# Nanobody mutations against stage III sporulation protein AB

The nanobody covers a mostly helical surface of stage III sporulation protein AB from Frisingicoccus sp., along with an adjoining loop. Acidic residues and glutamines make up much of this patch, mixed with a few hydrophobic and basic side chains.

Target sequence (possibly one domain of the protein): MLWMKVIGTGLIFAGCSFVGWQKGALLRKRICFLQEMVHSLVLFKSIAGTYRLPLEVIFERISLQTQKPVSDFYSCLAGHFKRKDQPESVVIWQETIQEKGDLFDQDDKEFFMRLGDFMGIQDVHAQSEAVEACICQLSERTARLEKERPEREKVYRAVAWTIGGFLIILFI

Starting nanobody (VHH, 115 residues): QVQLQESGGGLVQAGGSLRLSCAASGSVSNVFSTTWYRQAPGKQREWVATMRQGGKKKYASSVEGRFTLSRDNAKNTVYLQMNSLKPEDTAVYYCNLLTINGKYWGQGTQVTVSS

Structure prediction before any mutation:
Amino acid sequence: MLWMKVIGTGLIFAGCSFVGWQKGALLRKRICFLQEMVHSLVLFKSIAGTYRLPLEVIFERISLQTQKPVSDFYSCLAGHFKRKDQPESVVIWQETIQEKGDLFDQDDKEFFMRLGDFMGIQDVHAQSEAVEACICQLSERTARLEKERPEREKVYRAVAWTIGGFLIILFI
Amino acid sequence: QVQLQESGGGLVQAGGSLRLSCAASGSVSNVFSTTWYRQAPGKQREWVATMRQGGKKKYASSVEGRFTLSRDNAKNTVYLQMNSLKPEDTAVYYCNLLTINGKYWGQGTQVTVSS
Repeated sequence: MLWMKVIGTGLIFAGCSFVGWQKGALLRKRICFLQEMVHSLVLFKSIAGTYRLPLEVIFERISLQTQKPVSDFYSCLAGHFKRKDQPESVVIWQETIQEKGDLFDQDDKEFFMRLGDFMGIQDVHAQSEAVEACICQLSERTARLEKERPEREKVYRAVAWTIGGFLIILFI
Repeated sequence: QVQLQESGGGLVQAGGSLRLSCAASGSVSNVFSTTWYRQAPGKQREWVATMRQGGKKKYASSVEGRFTLSRDNAKNTVYLQMNSLKPEDTAVYYCNLLTINGKYWGQGTQVTVSS
């Protein structure tokens, strides 16, 4: 009887601790994704500034030079630009974000949905300046999240252990 | 959750007009665009027209000048006015709503244009 309660308490605590650790792992994965997205915008600026290429070709090149899952996002994006008749580029960017919505943290989606305005700019110089602004904004967002990561991981652990403790009380 | 209902389809003679409606219900917020697609039997789905947040409109070349988008924000409804219909416009018309929470599709409405 008593040793079964000890085993059950241990299993509850281990399960709650694992959930807390999983939340921290997801936060690190999110930050890694944001860093690779910054890299993709740097690539866009470099490629678009050097060559006069269709957006399809630019995004295909970015797809080849980035890691999954960002490469998959840009591959999908490039595929949408192959058709003659299509919505404006900003709409296609926004649609692709929702199609690949599982790649984006919910807190980041609105930021990325608004980020695509640079594609609607026809002047190459003005577009390059807009992309640079996007790079700065995304880099700042990523750096802020990196600075906050240790505290968020502590909160995740604390919340998980609090829930675990509550469940143990209900078990007893 | 957002539900879309297309309506206004039917049978019309060439040169006639129809007005399609795409009514959104549920927790509709932060709509980025409403897009009409169509799919004829045995063909790939084709983009028809898009209305962006802010009211900017773009049309496929095959329908420009004949189709007009409009919106009633009070009813969360986007209309596609189709004038000077041709037999090649015969298809199932689908509405797609792009929001912060996801992309939503209606079930489609049949438009048939007889010669």

All structures and outcomes described here are model predictions, and none comes from an experiment. Residues are numbered sequentially along each chain, without an antibody numbering scheme.

In the starting design, which is the first lead, binder F32 in CDR1 rests on target Q94 and M113. CDR2 lies against target V90 and V91 and pairs its R52 and K56 with target E88, while framework W47 covers the target loop from D85 to P87. CDR3 forms backbone hydrogen bonds to target Q98.

1. The mutation N to S at position 101 is predicted to be tolerated, and the current lead stays. Asparagine and serine both only graze target Q98 from this CDR3 position, so shortening the side chain probably gives up very little.

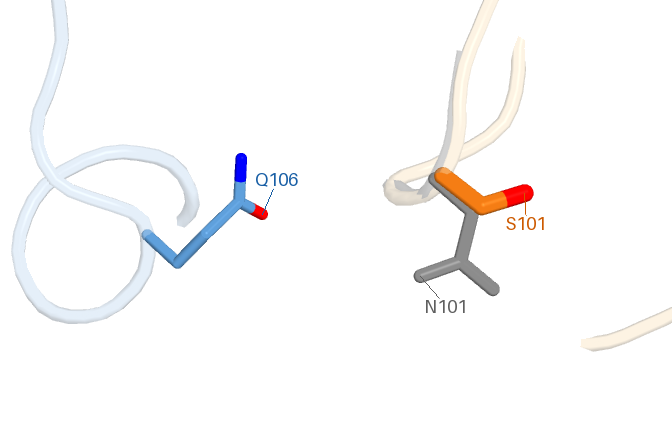
N to S at binder position 101, shown with target Q106, with the old side chain in gray, the new one in orange and the target in blue. The close-ups each come from a single predicted structure, whose polar contacts are dashed; the discussion ignores those that don't recur across predictions.

2. Changing K to Y at position 103 is predicted to be severely damaging. In the current lead, this CDR3 lysine lies against target Q98 and forms a salt bridge with target E99. Tyrosine has no positive charge to offer an acidic surface, which may explain the result, but the mutant's placement is too uncertain to show what the ring does.

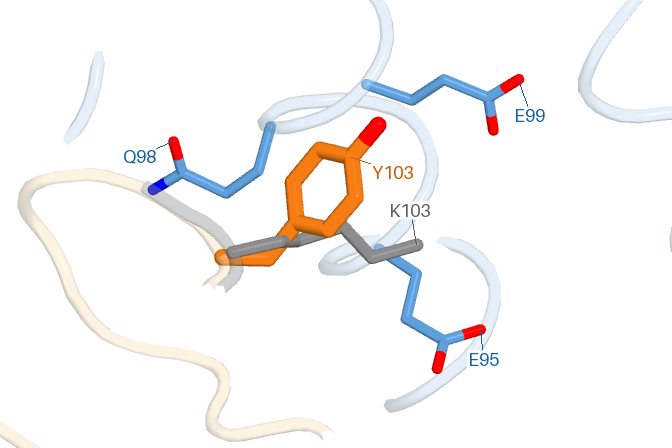
K to Y at binder position 103, with target E95, Q98 and E99.

3. This mutant combines N to I at position 96 with I to V at position 100, both in CDR3. The pair is predicted to be tolerated but is not carried forward. Position 96 gives up a faint contact with target E95. The shorter valine keeps the backbone hydrogen bond to target Q98 and the contact with E110, but no longer reaches K109. Binder K103 also comes off target Q98, yet together these losses seem to cost little.

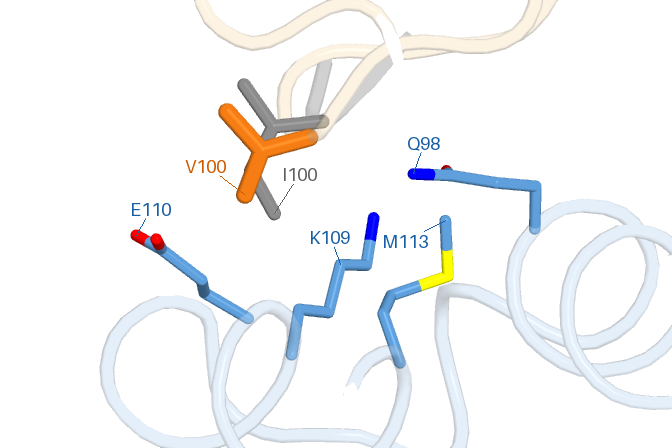
I to V at binder position 100, with target Q98, K109, E110 and M113.

4. The mutation I to L at position 100 is predicted to be advantageous, and this mutant becomes the current lead. Both residues bond to target Q98 through the backbone and rest against target K109 and E110, so the contacts alone do not explain the gain. Leucine branches farther from the backbone and may fit better along the hydrocarbon stems of those charged side chains.

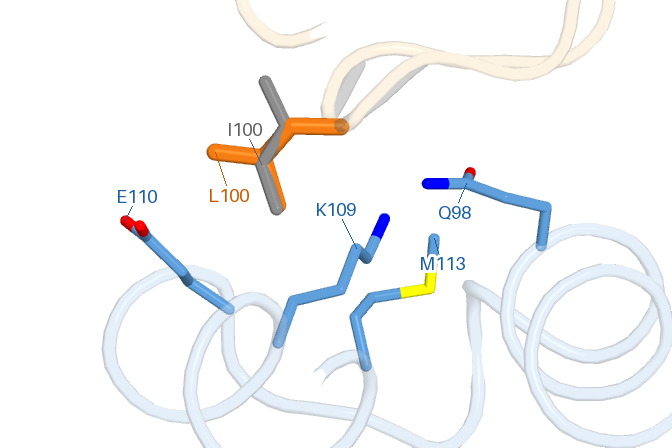
I to L at binder position 100, with target Q98, K109, E110 and M113.

5. Together, Q to E at position 53 and L to I at position 98 are predicted to be advantageous, and both join L100 in the current lead. In CDR2, a glutamine that only brushes target R114 becomes a glutamate that forms a salt bridge with it. In CDR3, isoleucine keeps leucine's contacts with target Q94 and E95 but drops Q98. Binder K103 gains salt bridges to target E95 and E99, while binder Y37 loses its hydrogen bond to E95 and binder S61 its backbone bond to target D85. Better charge pairing is a plausible cause, although neither mutation can be credited alone.

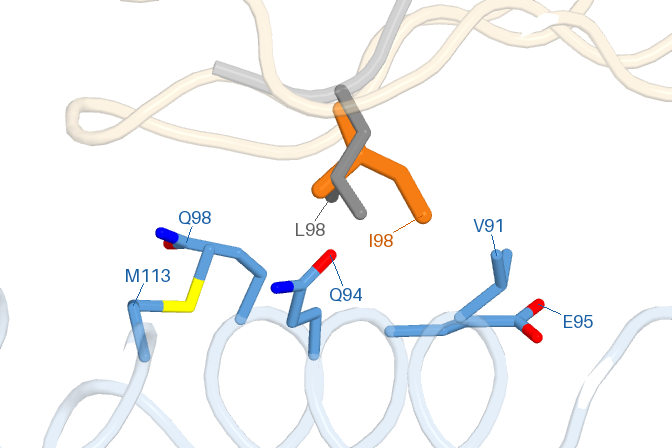
L to I at binder position 98, with target V91, Q94, E95, Q98 and M113.

6. Two CDR2 mutations, G to D at position 55 and K to S at position 58, are predicted to be tolerated, leaving the current lead unchanged. Position 55 has no lasting contact with the target in either form, and serine at 58 still touches target E88. Neighbouring binder K56 loses its salt bridge to E88, which suggests that this pairing is dispensable.

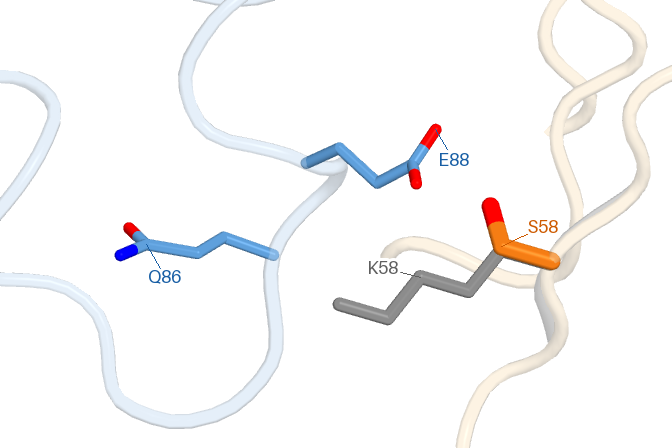
K to S at binder position 58, with target Q86 and E88.

7. Pairing F to L at position 32 with T to R at position 99 is predicted to be strongly damaging. The phenylalanine spans target Q94, M113 and R114, whereas leucine reaches only Q94. Arginine preserves the backbone hydrogen bond from position 99 to target Q98. Elsewhere, binder S33 leaves target V91 and binder K103 loses its salt bridge to target E99, although the framework gains contacts with target D85. Losing the broad ring is a likely cost, but the bulky, charged arginine may also contribute.

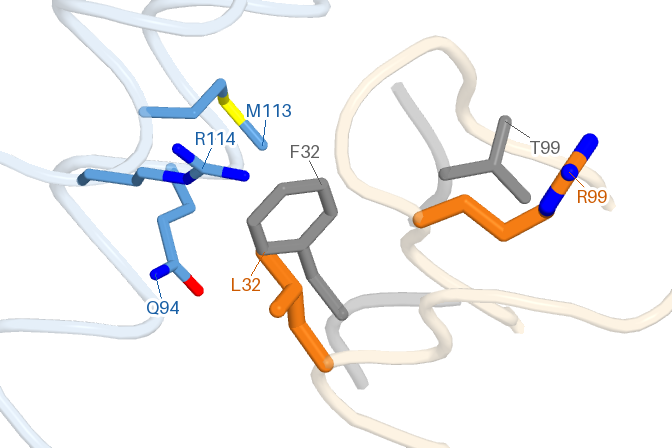
F to L at binder position 32 and T to R at position 99, with target Q94, M113 and R114.

8. With L to F at position 100, the predicted effect is damaging. The backbone bond to target Q98 and the contacts with target K109 and E110 all remain, so no lost interaction accounts for it. A large, rigid ring may suit this spot less well than an aliphatic chain.

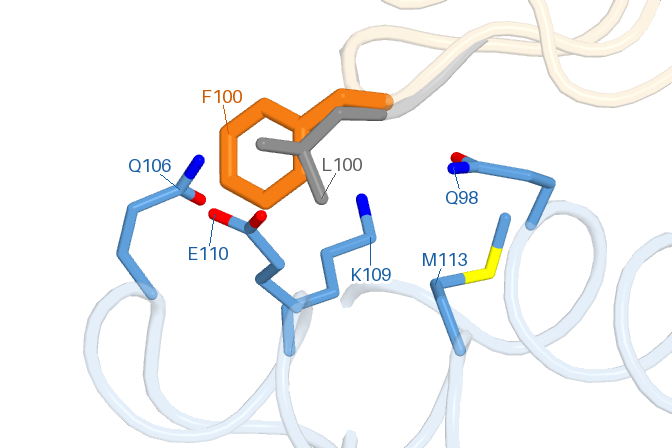
L to F at binder position 100, with target Q98, Q106, K109, E110 and M113.

9. This mutant carries T to S at position 99 and G to F at position 102, a combination predicted to be damaging. In the current lead, both CDR3 positions hydrogen-bond to target Q98 through the backbone. Phenylalanine keeps its bond, but serine only skims target Q98 and M113. Binder R52 loses its contact with target V90 and a salt bridge to D117, and binder S33 leaves target V91. Binder Y37 regains its bond to target E95, but binder R45 approaches the like-charged target R83. Such scattered changes suggest that the whole nanobody shifts.

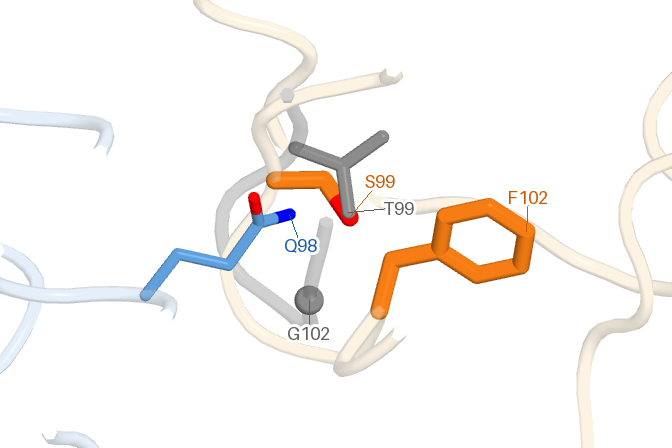
T to S at binder position 99 and G to F at position 102, with target Q98.

10. Combining I to V at position 98 with G to F at position 102 is predicted to be severely damaging. Isoleucine sits against target Q94 and E95, while the smaller valine makes only glancing contacts, and position 102 loses its backbone bond to target Q98. Binder R52 again parts from target V90 and D117. New hydrogen bonds from binder Y37 and N96 to target E95 apparently do not compensate. Both mutants containing F102 fare poorly, but neither isolates it.

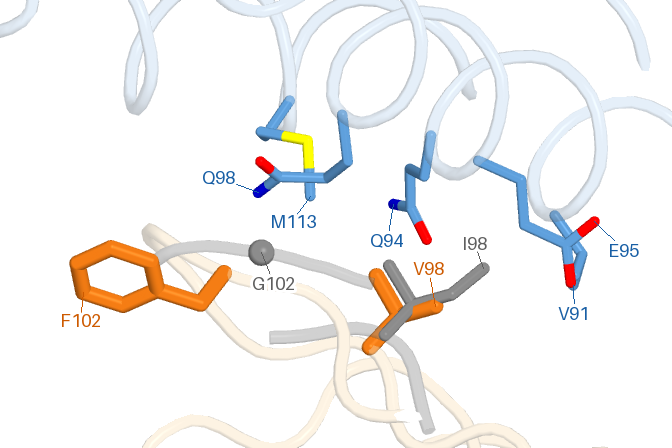
I to V at binder position 98 and G to F at position 102, with target V91, Q94, E95, Q98 and M113.

11. The mutations F to H at position 32 and G to A at position 102 are predicted to be strongly damaging. Histidine keeps contact with target Q94 and M113 but not R114, and binder R52 loses its salt bridge to target D117. Alanine retains the backbone bond to target Q98. These changes are modest for so large an effect. The smaller, more polar ring may cover its patch less well, or CDR3 may need glycine's flexibility.

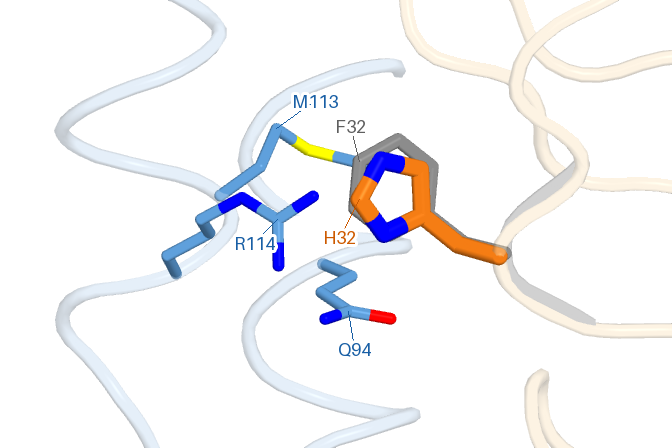
F to H at binder position 32, with target Q94, M113 and R114.

12. On its own, K to G at position 103 is predicted to be severely damaging. Removing the side chain removes salt bridges to target E95 and E99, leaving only a faint touch on Q98. Binder S33 and R52 also lose contacts, although Y37 regains its bond to target E95. As with tyrosine here, the result suggests that the lysine's charge and reach help anchor the nanobody.

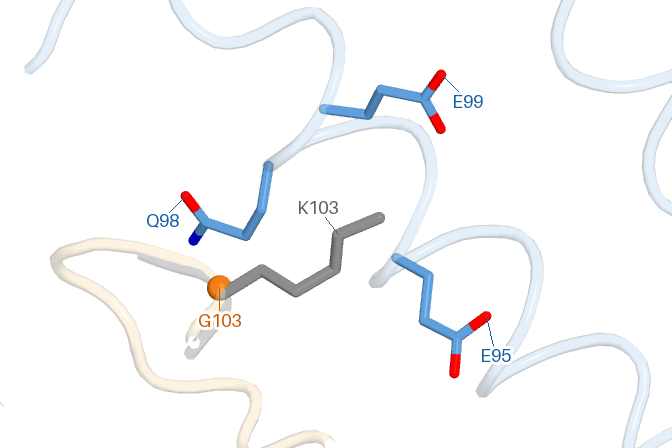
K to G at binder position 103, with target E95, Q98 and E99.

13. Changing F to Y at position 32 along with K to S at position 58 is predicted to be tolerated, and the current lead stays. Tyrosine covers target Q94, M113 and R114 just as phenylalanine does, consistent with a preference for a six-membered aromatic ring. Position 58 loses its contact with target E88 at little apparent cost.

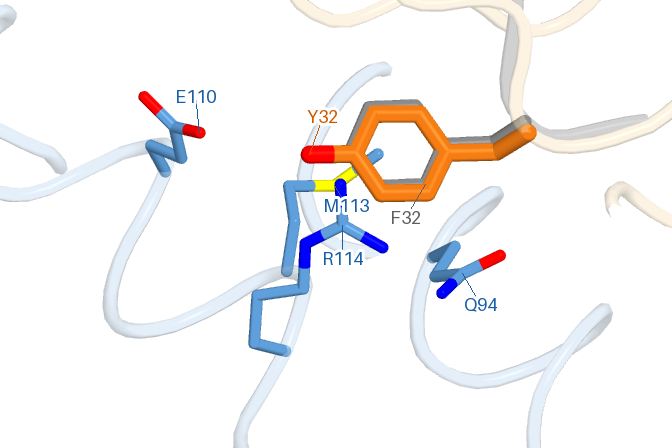
F to Y at binder position 32, with target Q94, E110, M113 and R114.

14. For S to P at position 33 with E to Y at position 53, the predicted effect is strongly damaging. Proline in CDR1 keeps the contact with target V91 and adds Q94. Tyrosine lies against target R114 and hydrogen-bonds to it, but cannot form the glutamate's salt bridge. Binder R52 comes off target V90, and binder K103 loses its bridge to target E99. The missing charge, proline's backbone constraint or both could be responsible.

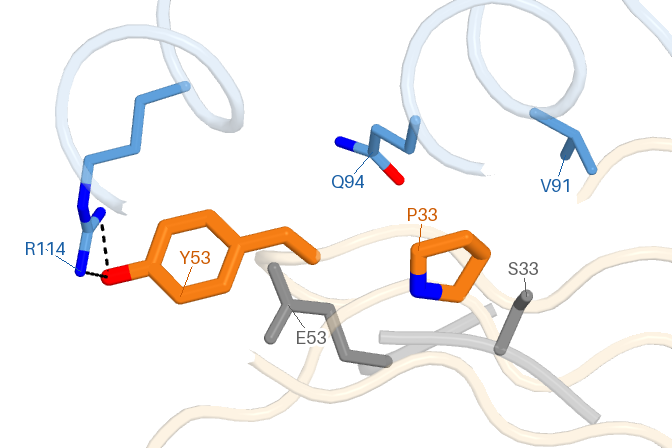
S to P at binder position 33 and E to Y at position 53, with target V91, Q94 and R114.

15. Introducing S to E at position 33 and T to D at position 99 is predicted to be severely damaging. In the current lead, the serine touches target V91 and the threonine's backbone bonds to target Q98. The mutant cannot be placed reliably, so its contacts are unknown. Two added carboxylates may be repelled by the acidic surface, and glutamate may fit poorly against hydrophobic V91.

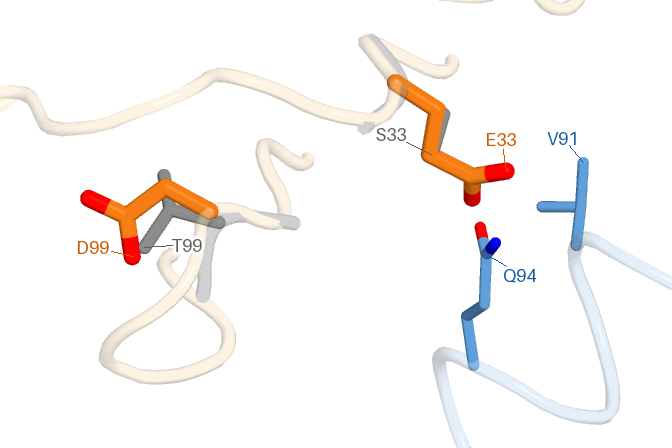
S to E at binder position 33 and T to D at position 99, overlaid on the current lead's pose, with target V91 and Q94.

The best design overall is mutant 5, which carries Q to E at position 53, L to I at position 98 and I to L at position 100. It is predicted to be far better than the starting nanobody, and its interface is modelled with confidence.

Final sequence: QVQLQESGGGLVQAGGSLRLSCAASGSVSNVFSTTWYRQAPGKQREWVATMREGGKKKYASSVEGRFTLSRDNAKNTVYLQMNSLKPEDTAVYYCNLITLNGKYWGQGTQVTVSS

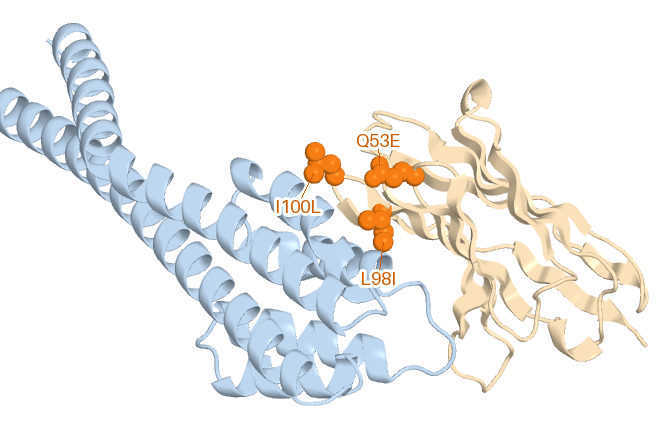
The final complex, with the target in pale blue, the binder in pale orange and the side chains that differ from the start as orange spheres.

Against this target, the predictions favor matched charges around closely fitted hydrophobic side chains. Lysine at binder position 103, facing target E95 and E99, has the clearest support among the charges. Glutamate at 53 pairs with target R114, though its evidence comes from double mutants, and binder R52, never varied, bridges target E88 and D117.

For packing, they favor phenylalanine or tyrosine at binder position 32, isoleucine at 98 and leucine at 100. They also favor keeping binder S33 against target V91, and binder T99 and G102 with their backbone bonds to target Q98. Binder positions 55, 58, 96 and 101 appear more permissive.

The predictions argue against removing the charge at 103 or placing phenylalanine at 100. Less certainly, because these mutations come in pairs, they disfavor leucine or histidine at 32, proline or glutamate at 33, tyrosine at 53, valine at 98, and replacing T99 or G102.